How does a small helical protein hold on to a surface where greasy side chains, charged groups and loop backbone lie side by side? It has to cover the nonpolar parts while compensating the polar ones for any water they lose. Our target, a cytoplasmic protein from the Terrabacteria group, poses this problem to a 78-residue minibinder.

Here is the target: MLEIFKKMIGDKKEYKMMMARVEALPEDYQFVFKKIQNYMWNFSSGNGMDMLHMQYELIDLFEAGAAEGRQVLEITGDDVASFADELVANAKTYMVKYREDLNQSIKERLGKNKFNQ

And here is the starting binder: SNGLTPAETKQLTADLIWALVMVEIQKTELQAAKKRLKKAQDDGDDDKAAAAQDEVNDHKHNIKILKGVVAGLTAALQ

Folding the sequences together gives this model.
Amino acid sequence: MLEIFKKMIGDKKEYKMMMARVEALPEDYQFVFKKIQNYMWNFSSGNGMDMLHMQYELIDLFEAGAAEGRQVLEITGDDVASFADELVANAKTYMVKYREDLNQSIKERLGKNKFNQ
Amino acid sequence: SNGLTPAETKQLTADLIWALVMVEIQKTELQAAKKRLKKAQDDGDDDKAAAAQDEVNDHKHNIKILKGVVAGLTAALQ
Repeated sequence: MLEIFKKMIGDKKEYKMMMARVEALPEDYQFVFKKIQNYMWNFSSGNGMDMLHMQYELIDLFEAGAAEGRQVLEITGDDVASFADELVANAKTYMVKYREDLNQSIKERLGKNKFNQ
Repeated sequence: SNGLTPAETKQLTADLIWALVMVEIQKTELQAAKKRLKKAQDDGDDDKAAAAQDEVNDHKHNIKILKGVVAGLTAALQ
């Protein structure tokens, strides 16, 4: 109970700190970031913390682009959805480890015997 | 449903906590956007009203999606 509340408070602070970086970007960058963020929620079932890592990567990329005086669509390209799809695909690499752990656990418990119906 | 490894349980629990936090943040931001919408409407500022309405719609959508995520993670962890 208390540990869950501490985790929630920490997560709220982390999100606030992340969005403070977004709010320091030029207005068009902020708009596109928020639209990408909204788009990614459609794919976030079971992947919330992995999506957080990807959002930090996006912020890094946008901060670098803005620092170079580039327009936001120079960073994403005109097909922003395709750009966002690539970010989501990169974030799913964190799932590879958990998938491997699942398969290994099954193998260790059930050995190499084939499944019988 | 609970054929999860300890690592999977830890990750899904963290995802659930994050999703709960995000629901609360989206609710707070929704109320702020509704206030901006009302002020823009009272001021007759159509451009600001349209922008605020877009924000209201986005937060409502996000809350709907995130509540589904919370429900799914809750079921997976039981």

Every structure and binding outcome here is computed, and none is measured. The binder's first helix lies against the target's Met8, Tyr15 and Met49, while its second runs past the target's Lys35 and Trp41 toward a loop spanning Ser44 to Asn47. Each step edits the best design so far, which we call the baseline.

## Step 1: Asp15Thr

We first examine Asp15Thr, and predicted binding is diminished. On the binder's first helix, Asp15 rests against the target's Met49 and hydrogen-bonds to its backbone. Threonine may lack the reach for that bond, though the variant cannot be placed reliably enough to tell.

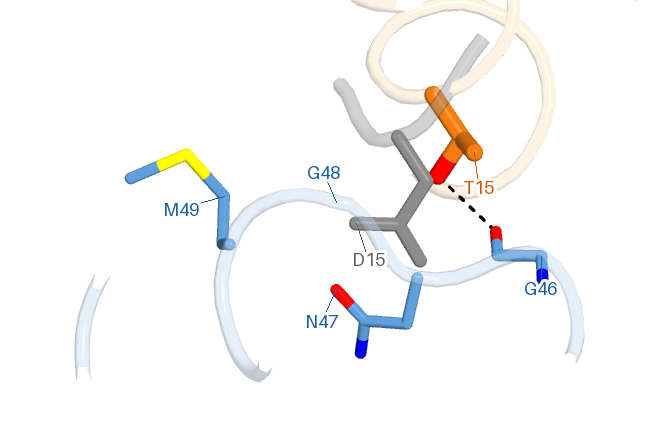
Asp15Thr, with the old side chain gray, the new one orange, and target residues Gly46 to Met49 blue. These views use one predicted model apiece and draw its polar contacts as dashes; the text follows the consensus of the predictions, so the two can differ.

## Step 2: Val21Pro

For Val21Pro, the prediction is weaker binding than the baseline. Val21, also on the first helix, nestles against the target's Met8, Asp11 and Lys12. No dependable binding arrangement emerges with proline, which lacks an amide hydrogen and plausibly distorts the helix.

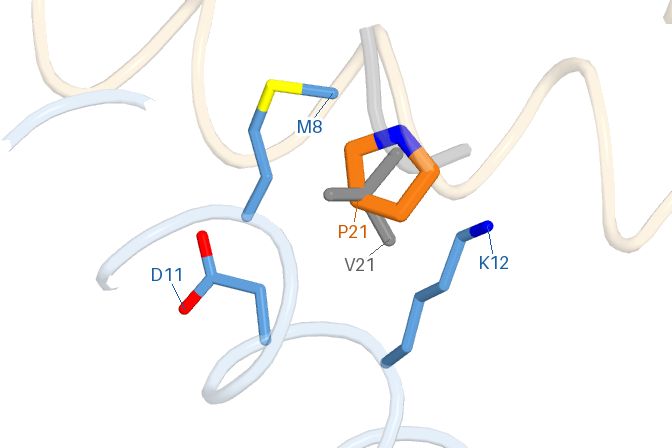
Val21Pro beside the target's Met8, Asp11 and Lys12.

## Step 3: Val21Ile

With Val21Ile, binding is expected to decrease. Isoleucine adds just one carbon, yet the binder's position becomes uncertain. Perhaps the space beside the target's Met8, Asp11 and Lys12 fits valine with little to spare. We keep the starting design.

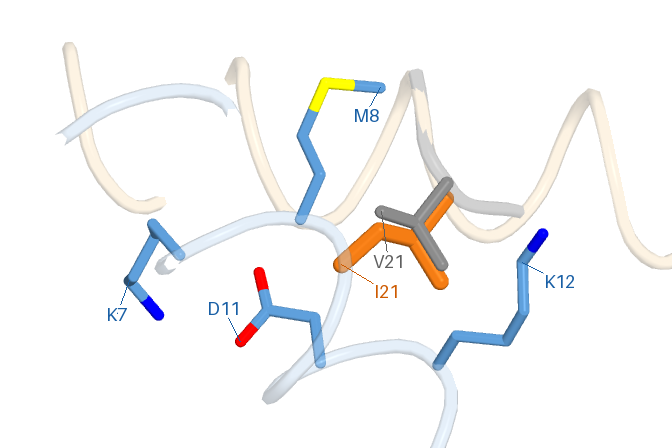
Val21Ile laid onto the earlier design's pose, with the target's Lys7, Met8, Asp11 and Lys12.

## Step 4: Val69His

Predicted affinity after Val69His is greatly improved. On the second helix, Val69 only grazes the target's loop. Histidine hydrogen-bonds to the backbone of the target's Trp41 and Ser44 and lies against Ser44 and Gly46, so its ring seems to supply both polar partners and a fitting shape.

Elsewhere, binder Gln26 meets the target's Trp41, while binder Asp58 loses its packing against the target's Asn38. We carry His69 forward.

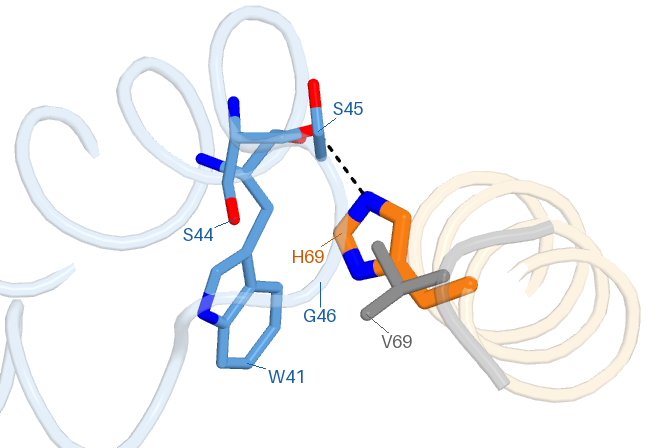
Val69His with the target's Trp41, Ser44, Ser45 and Gly46.

## Step 5: Ala14Val

Taken on its own, Ala14Val appears to disfavor modelled binding. Ala14, on the first helix, just brushes the target's Lys7 and Met49, whereas valine presses against Met49. That added contact does not explain the decline, though valine's lower helix propensity might.

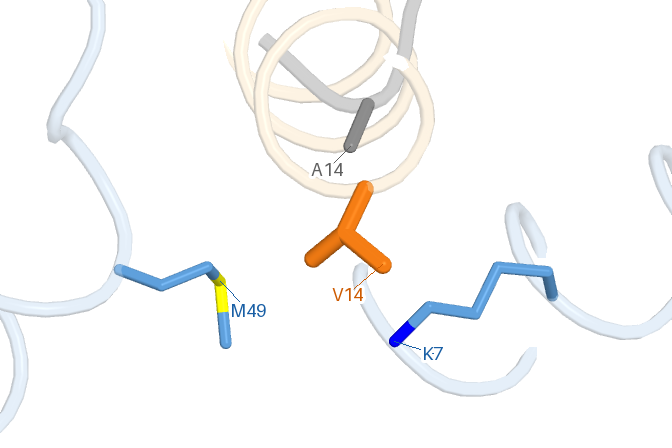
Ala14Val near the target's Lys7 and Met49.

## Step 6: His69Arg

Here we examine His69Arg, and predicted binding is sharply diminished. Arginine gives up histidine's backbone hydrogen bonds and only skims the target's Ser44 and Gly46. The binder's Asp15 and Leu73 also lose their packing against Gly46, suggesting that the bulky group unsettles the fit around the loop.

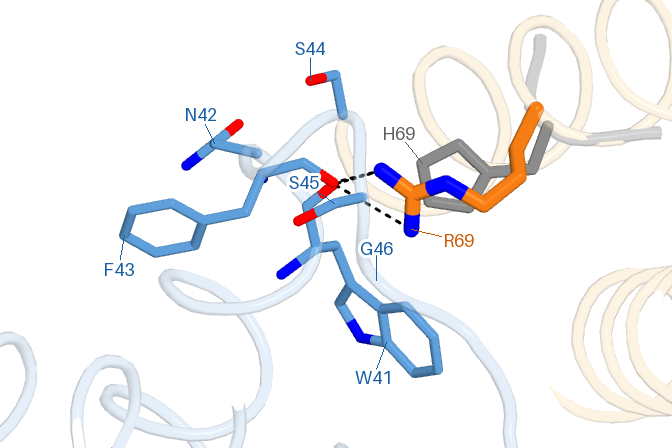
His69Arg alongside target residues Trp41 to Gly46.

## Step 7: Asp15Thr

For Asp15Thr, now with His69 present, the prediction is weakened binding. In this baseline, Asp15 touches the target's Gly46, Asn47 and Met49 and bonds to the Met49 backbone. Threonine retains only Asn47, and binder His69 loses its packing against Gly46. The carboxylate probably helps anchor this end of the loop.

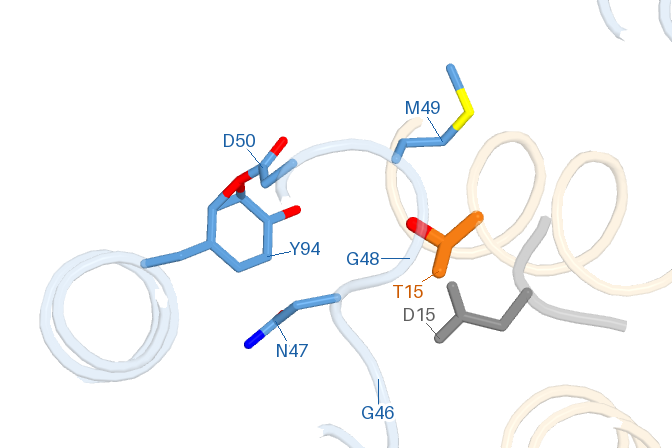
Asp15Thr with target residues Gly46 to Asp50 and Tyr94.

## Step 8: Trp18Arg

Once we consider Trp18Arg, binding is expected to fall far below the baseline. From the first helix, Trp18 spreads across the target's Asp11, Tyr15, Gly48, Met49 and Leu52. Arginine yields no trustworthy placement, plausibly because a flexible, charged chain is a poor cover for this largely nonpolar patch.

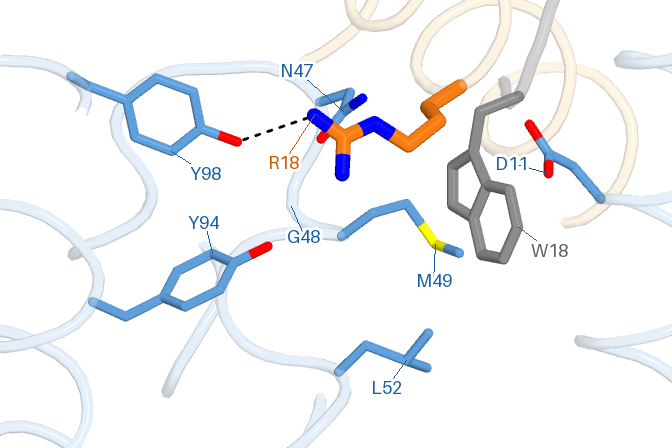
Trp18Arg amid target residues including Asp11, Gly48, Met49 and Leu52.

## Step 9: Trp18Ile

Computed affinity after Trp18Ile is greatly reduced. Isoleucine keeps the target's Gly48 and Met49 but loses Asp11, Tyr15 and Leu52. Binder Gln26 and Leu73 also lose their packing. Being greasy is apparently insufficient here without the breadth of the indole, and Trp18 stays.

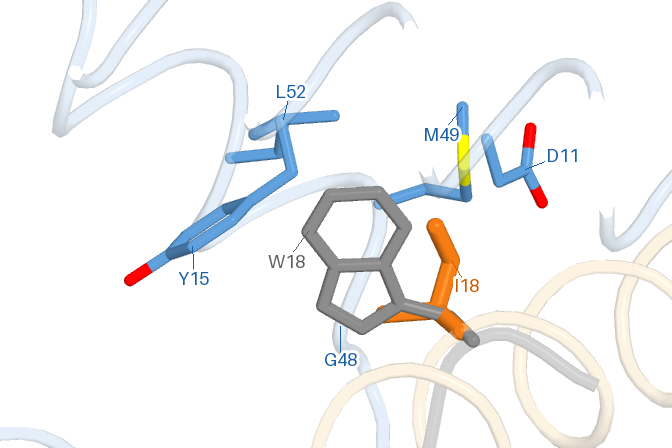
Trp18Ile with the target's Asp11, Tyr15, Gly48, Met49 and Leu52.

## Step 10: Ile65Leu

By itself, Ile65Leu is predicted to disfavor binding. On the second helix, Ile65 leans on the target's Trp41, and leucine touches both Trp41 and Asn42. The different branching may matter, but the contacts do not account for the result.

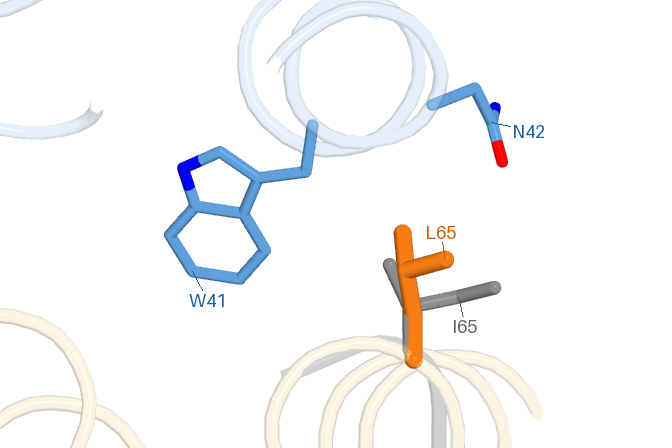
Ile65Leu beside the target's Trp41 and Asn42.

## Step 11: His61Tyr

Next we examine His61Tyr, which diminishes predicted binding. Both side chains hydrogen-bond from the second helix to the target's Asn42, so the cause is unclear. The longer tyrosine may make that bond less comfortably.

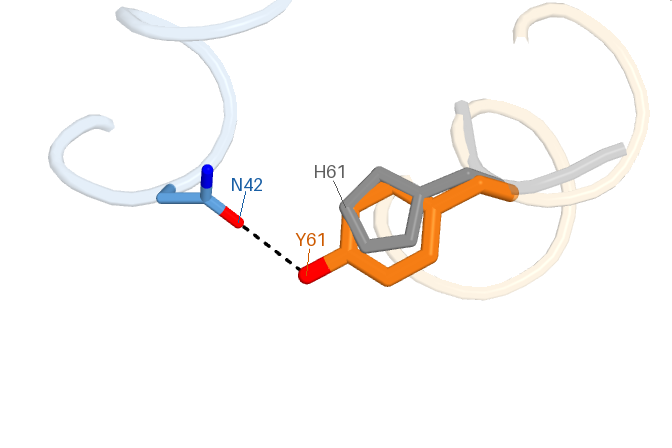
His61Tyr next to the target's Asn42.

## Step 12: Asp54Trp

For Asp54Trp, the prediction is much weaker binding. Asp54, on the second helix, forms a salt bridge with the target's Lys35. Tryptophan finds no lasting partner, and the binder shifts on the target. Lost charge and added bulk could both contribute.

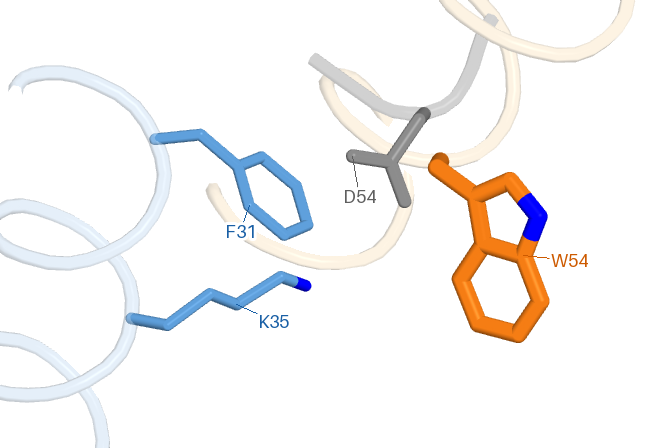
Asp54Trp with the target's Phe31 and Lys35.

## Step 13: His69Lys

With His69Lys, binding is expected to decrease. Lysine preserves the hydrogen bonds to the target's Trp41 and Ser44 backbone, but rests against Asn47 instead of Ser44 and Gly46. Binder Asp15 loses its packing against Asn47, as does binder Leu73 against Gly46. This suggests that histidine's compact ring matters alongside its hydrogen bonds.

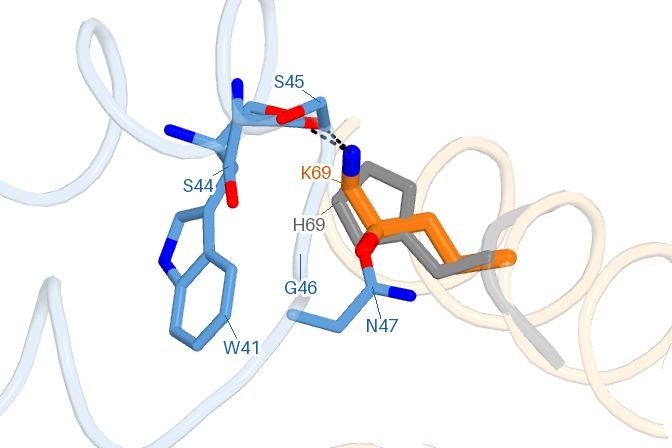
His69Lys with target residues Trp41 and Ser44 to Asn47.

## Step 14: Thr28Glu

Predicted affinity after Thr28Glu is improved. Thr28, on the first helix, has no consistent contact with the target, whereas glutamate forms a salt bridge with the target's Lys12. Binder Ile65 also gains contact with the target's Asn42. Charge attraction is the likely benefit, and Glu28 joins the baseline.

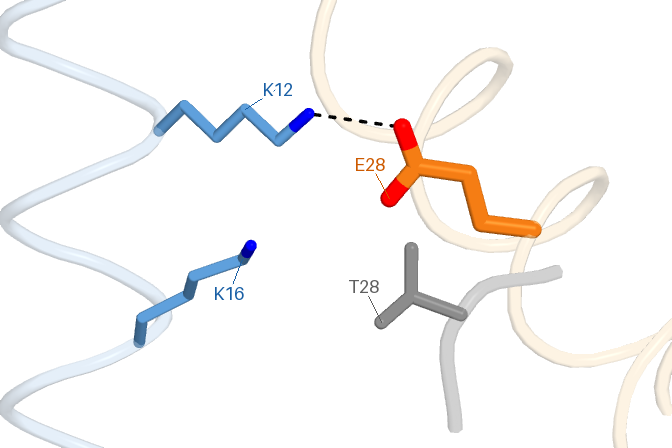
Thr28Glu near the target's Lys12 and Lys16.

## Step 15: His69Arg

As the sole edit to this baseline, His69Arg appears to strongly disfavor modelled binding. Histidine's backbone bonds and packing give way to glancing contact with the target's Ser45 and Gly46. Binder Asp15 loses its Gly46 contact and its bond to the target's Met49, and binder Trp18 slips off the target's Gly48. Although binder Met22 gains the target's Trp41, arginine again seems to disturb the fit at the loop.

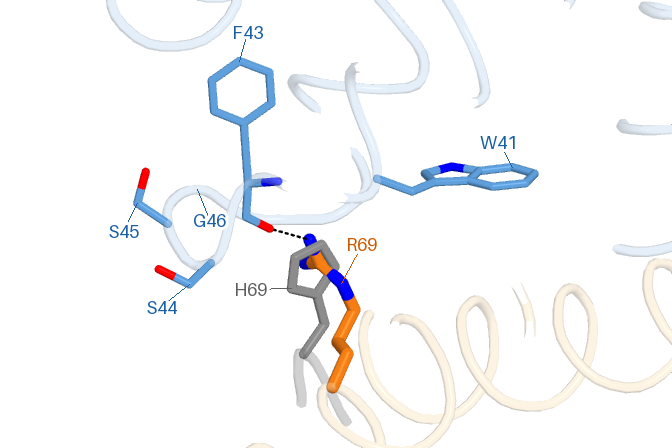
His69Arg with target residues Trp41 and Phe43 to Gly46.

## Step 16: Glu8Gln

Here we examine Glu8Gln, and predicted binding is essentially unaffected. Early in the first helix, Glu8 sits near the target's similarly charged Asp101. Glutamine removes that pairing but makes no stable contact, and binder Ile65 loses the target's Asn42. Any repulsion seems minor, and Glu8 remains.

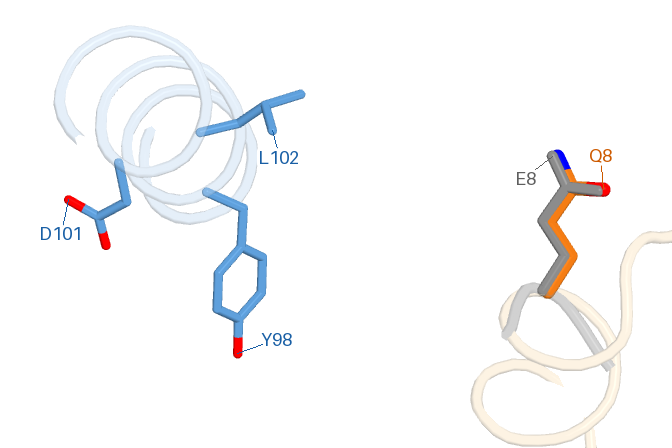
Glu8Gln near the target's Tyr98, Asp101 and Leu102.

## Step 17: Glu28Asp

For Glu28Asp, the prediction is about unchanged from the baseline. The shorter aspartate scarcely reaches the target's Lys12, so the salt bridge disappears at no evident cost. Negative charge near the lysine may therefore matter more than a direct bridge. We retain Glu28.

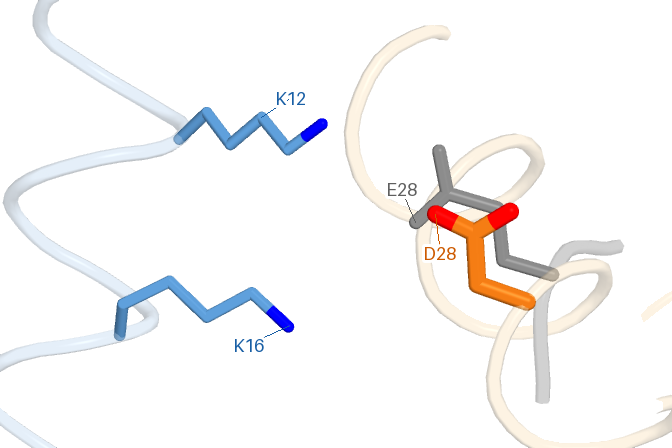
Glu28Asp with the target's Lys12 and Lys16.

## What this target wants

The best design overall is Val69His+Thr28Glu, predicted to bind far better than the start: SNGLTPAETKQLTADLIWALVMVEIQKEELQAAKKRLKKAQDDGDDDKAAAAQDEVNDHKHNIKILKGHVAGLTAALQ

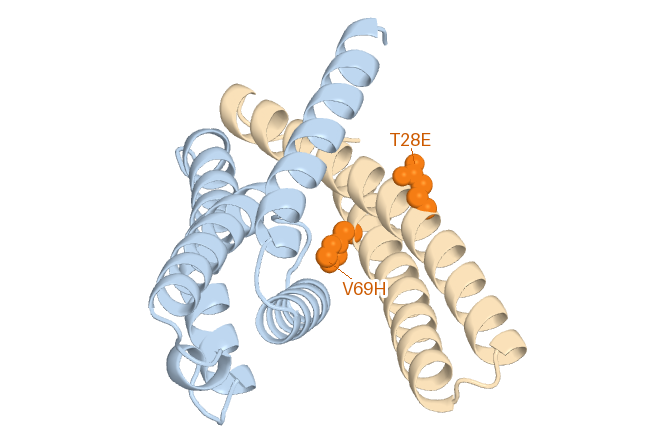
The final complex, with the target pale blue, the binder pale orange, and the side chains from Val69His+Thr28Glu as orange spheres.

On the binder's first helix, the predictions favor a broad tryptophan at 18 over the target's nonpolar patch, a compact valine at 21, a small alanine at 14, and an aspartate at 15 to meet the target's Met49 backbone. On the second, they favor histidine at 69, which both bonds to backbone and fits against the loop, with Ile65 and His61 facing the target's Trp41 and Asn42. They also favor acids opposite the target's lysines: Asp54 for Lys35, and either glutamate or aspartate at 28 for Lys12.

Above all, the predictions advise against arginine at 69, arginine or isoleucine at 18, and tryptophan at 54. They also disfavor proline at 21, and even conservative edits at 14, 21 and 65, so an extra carbon or an extra contact is no assurance of better predicted binding.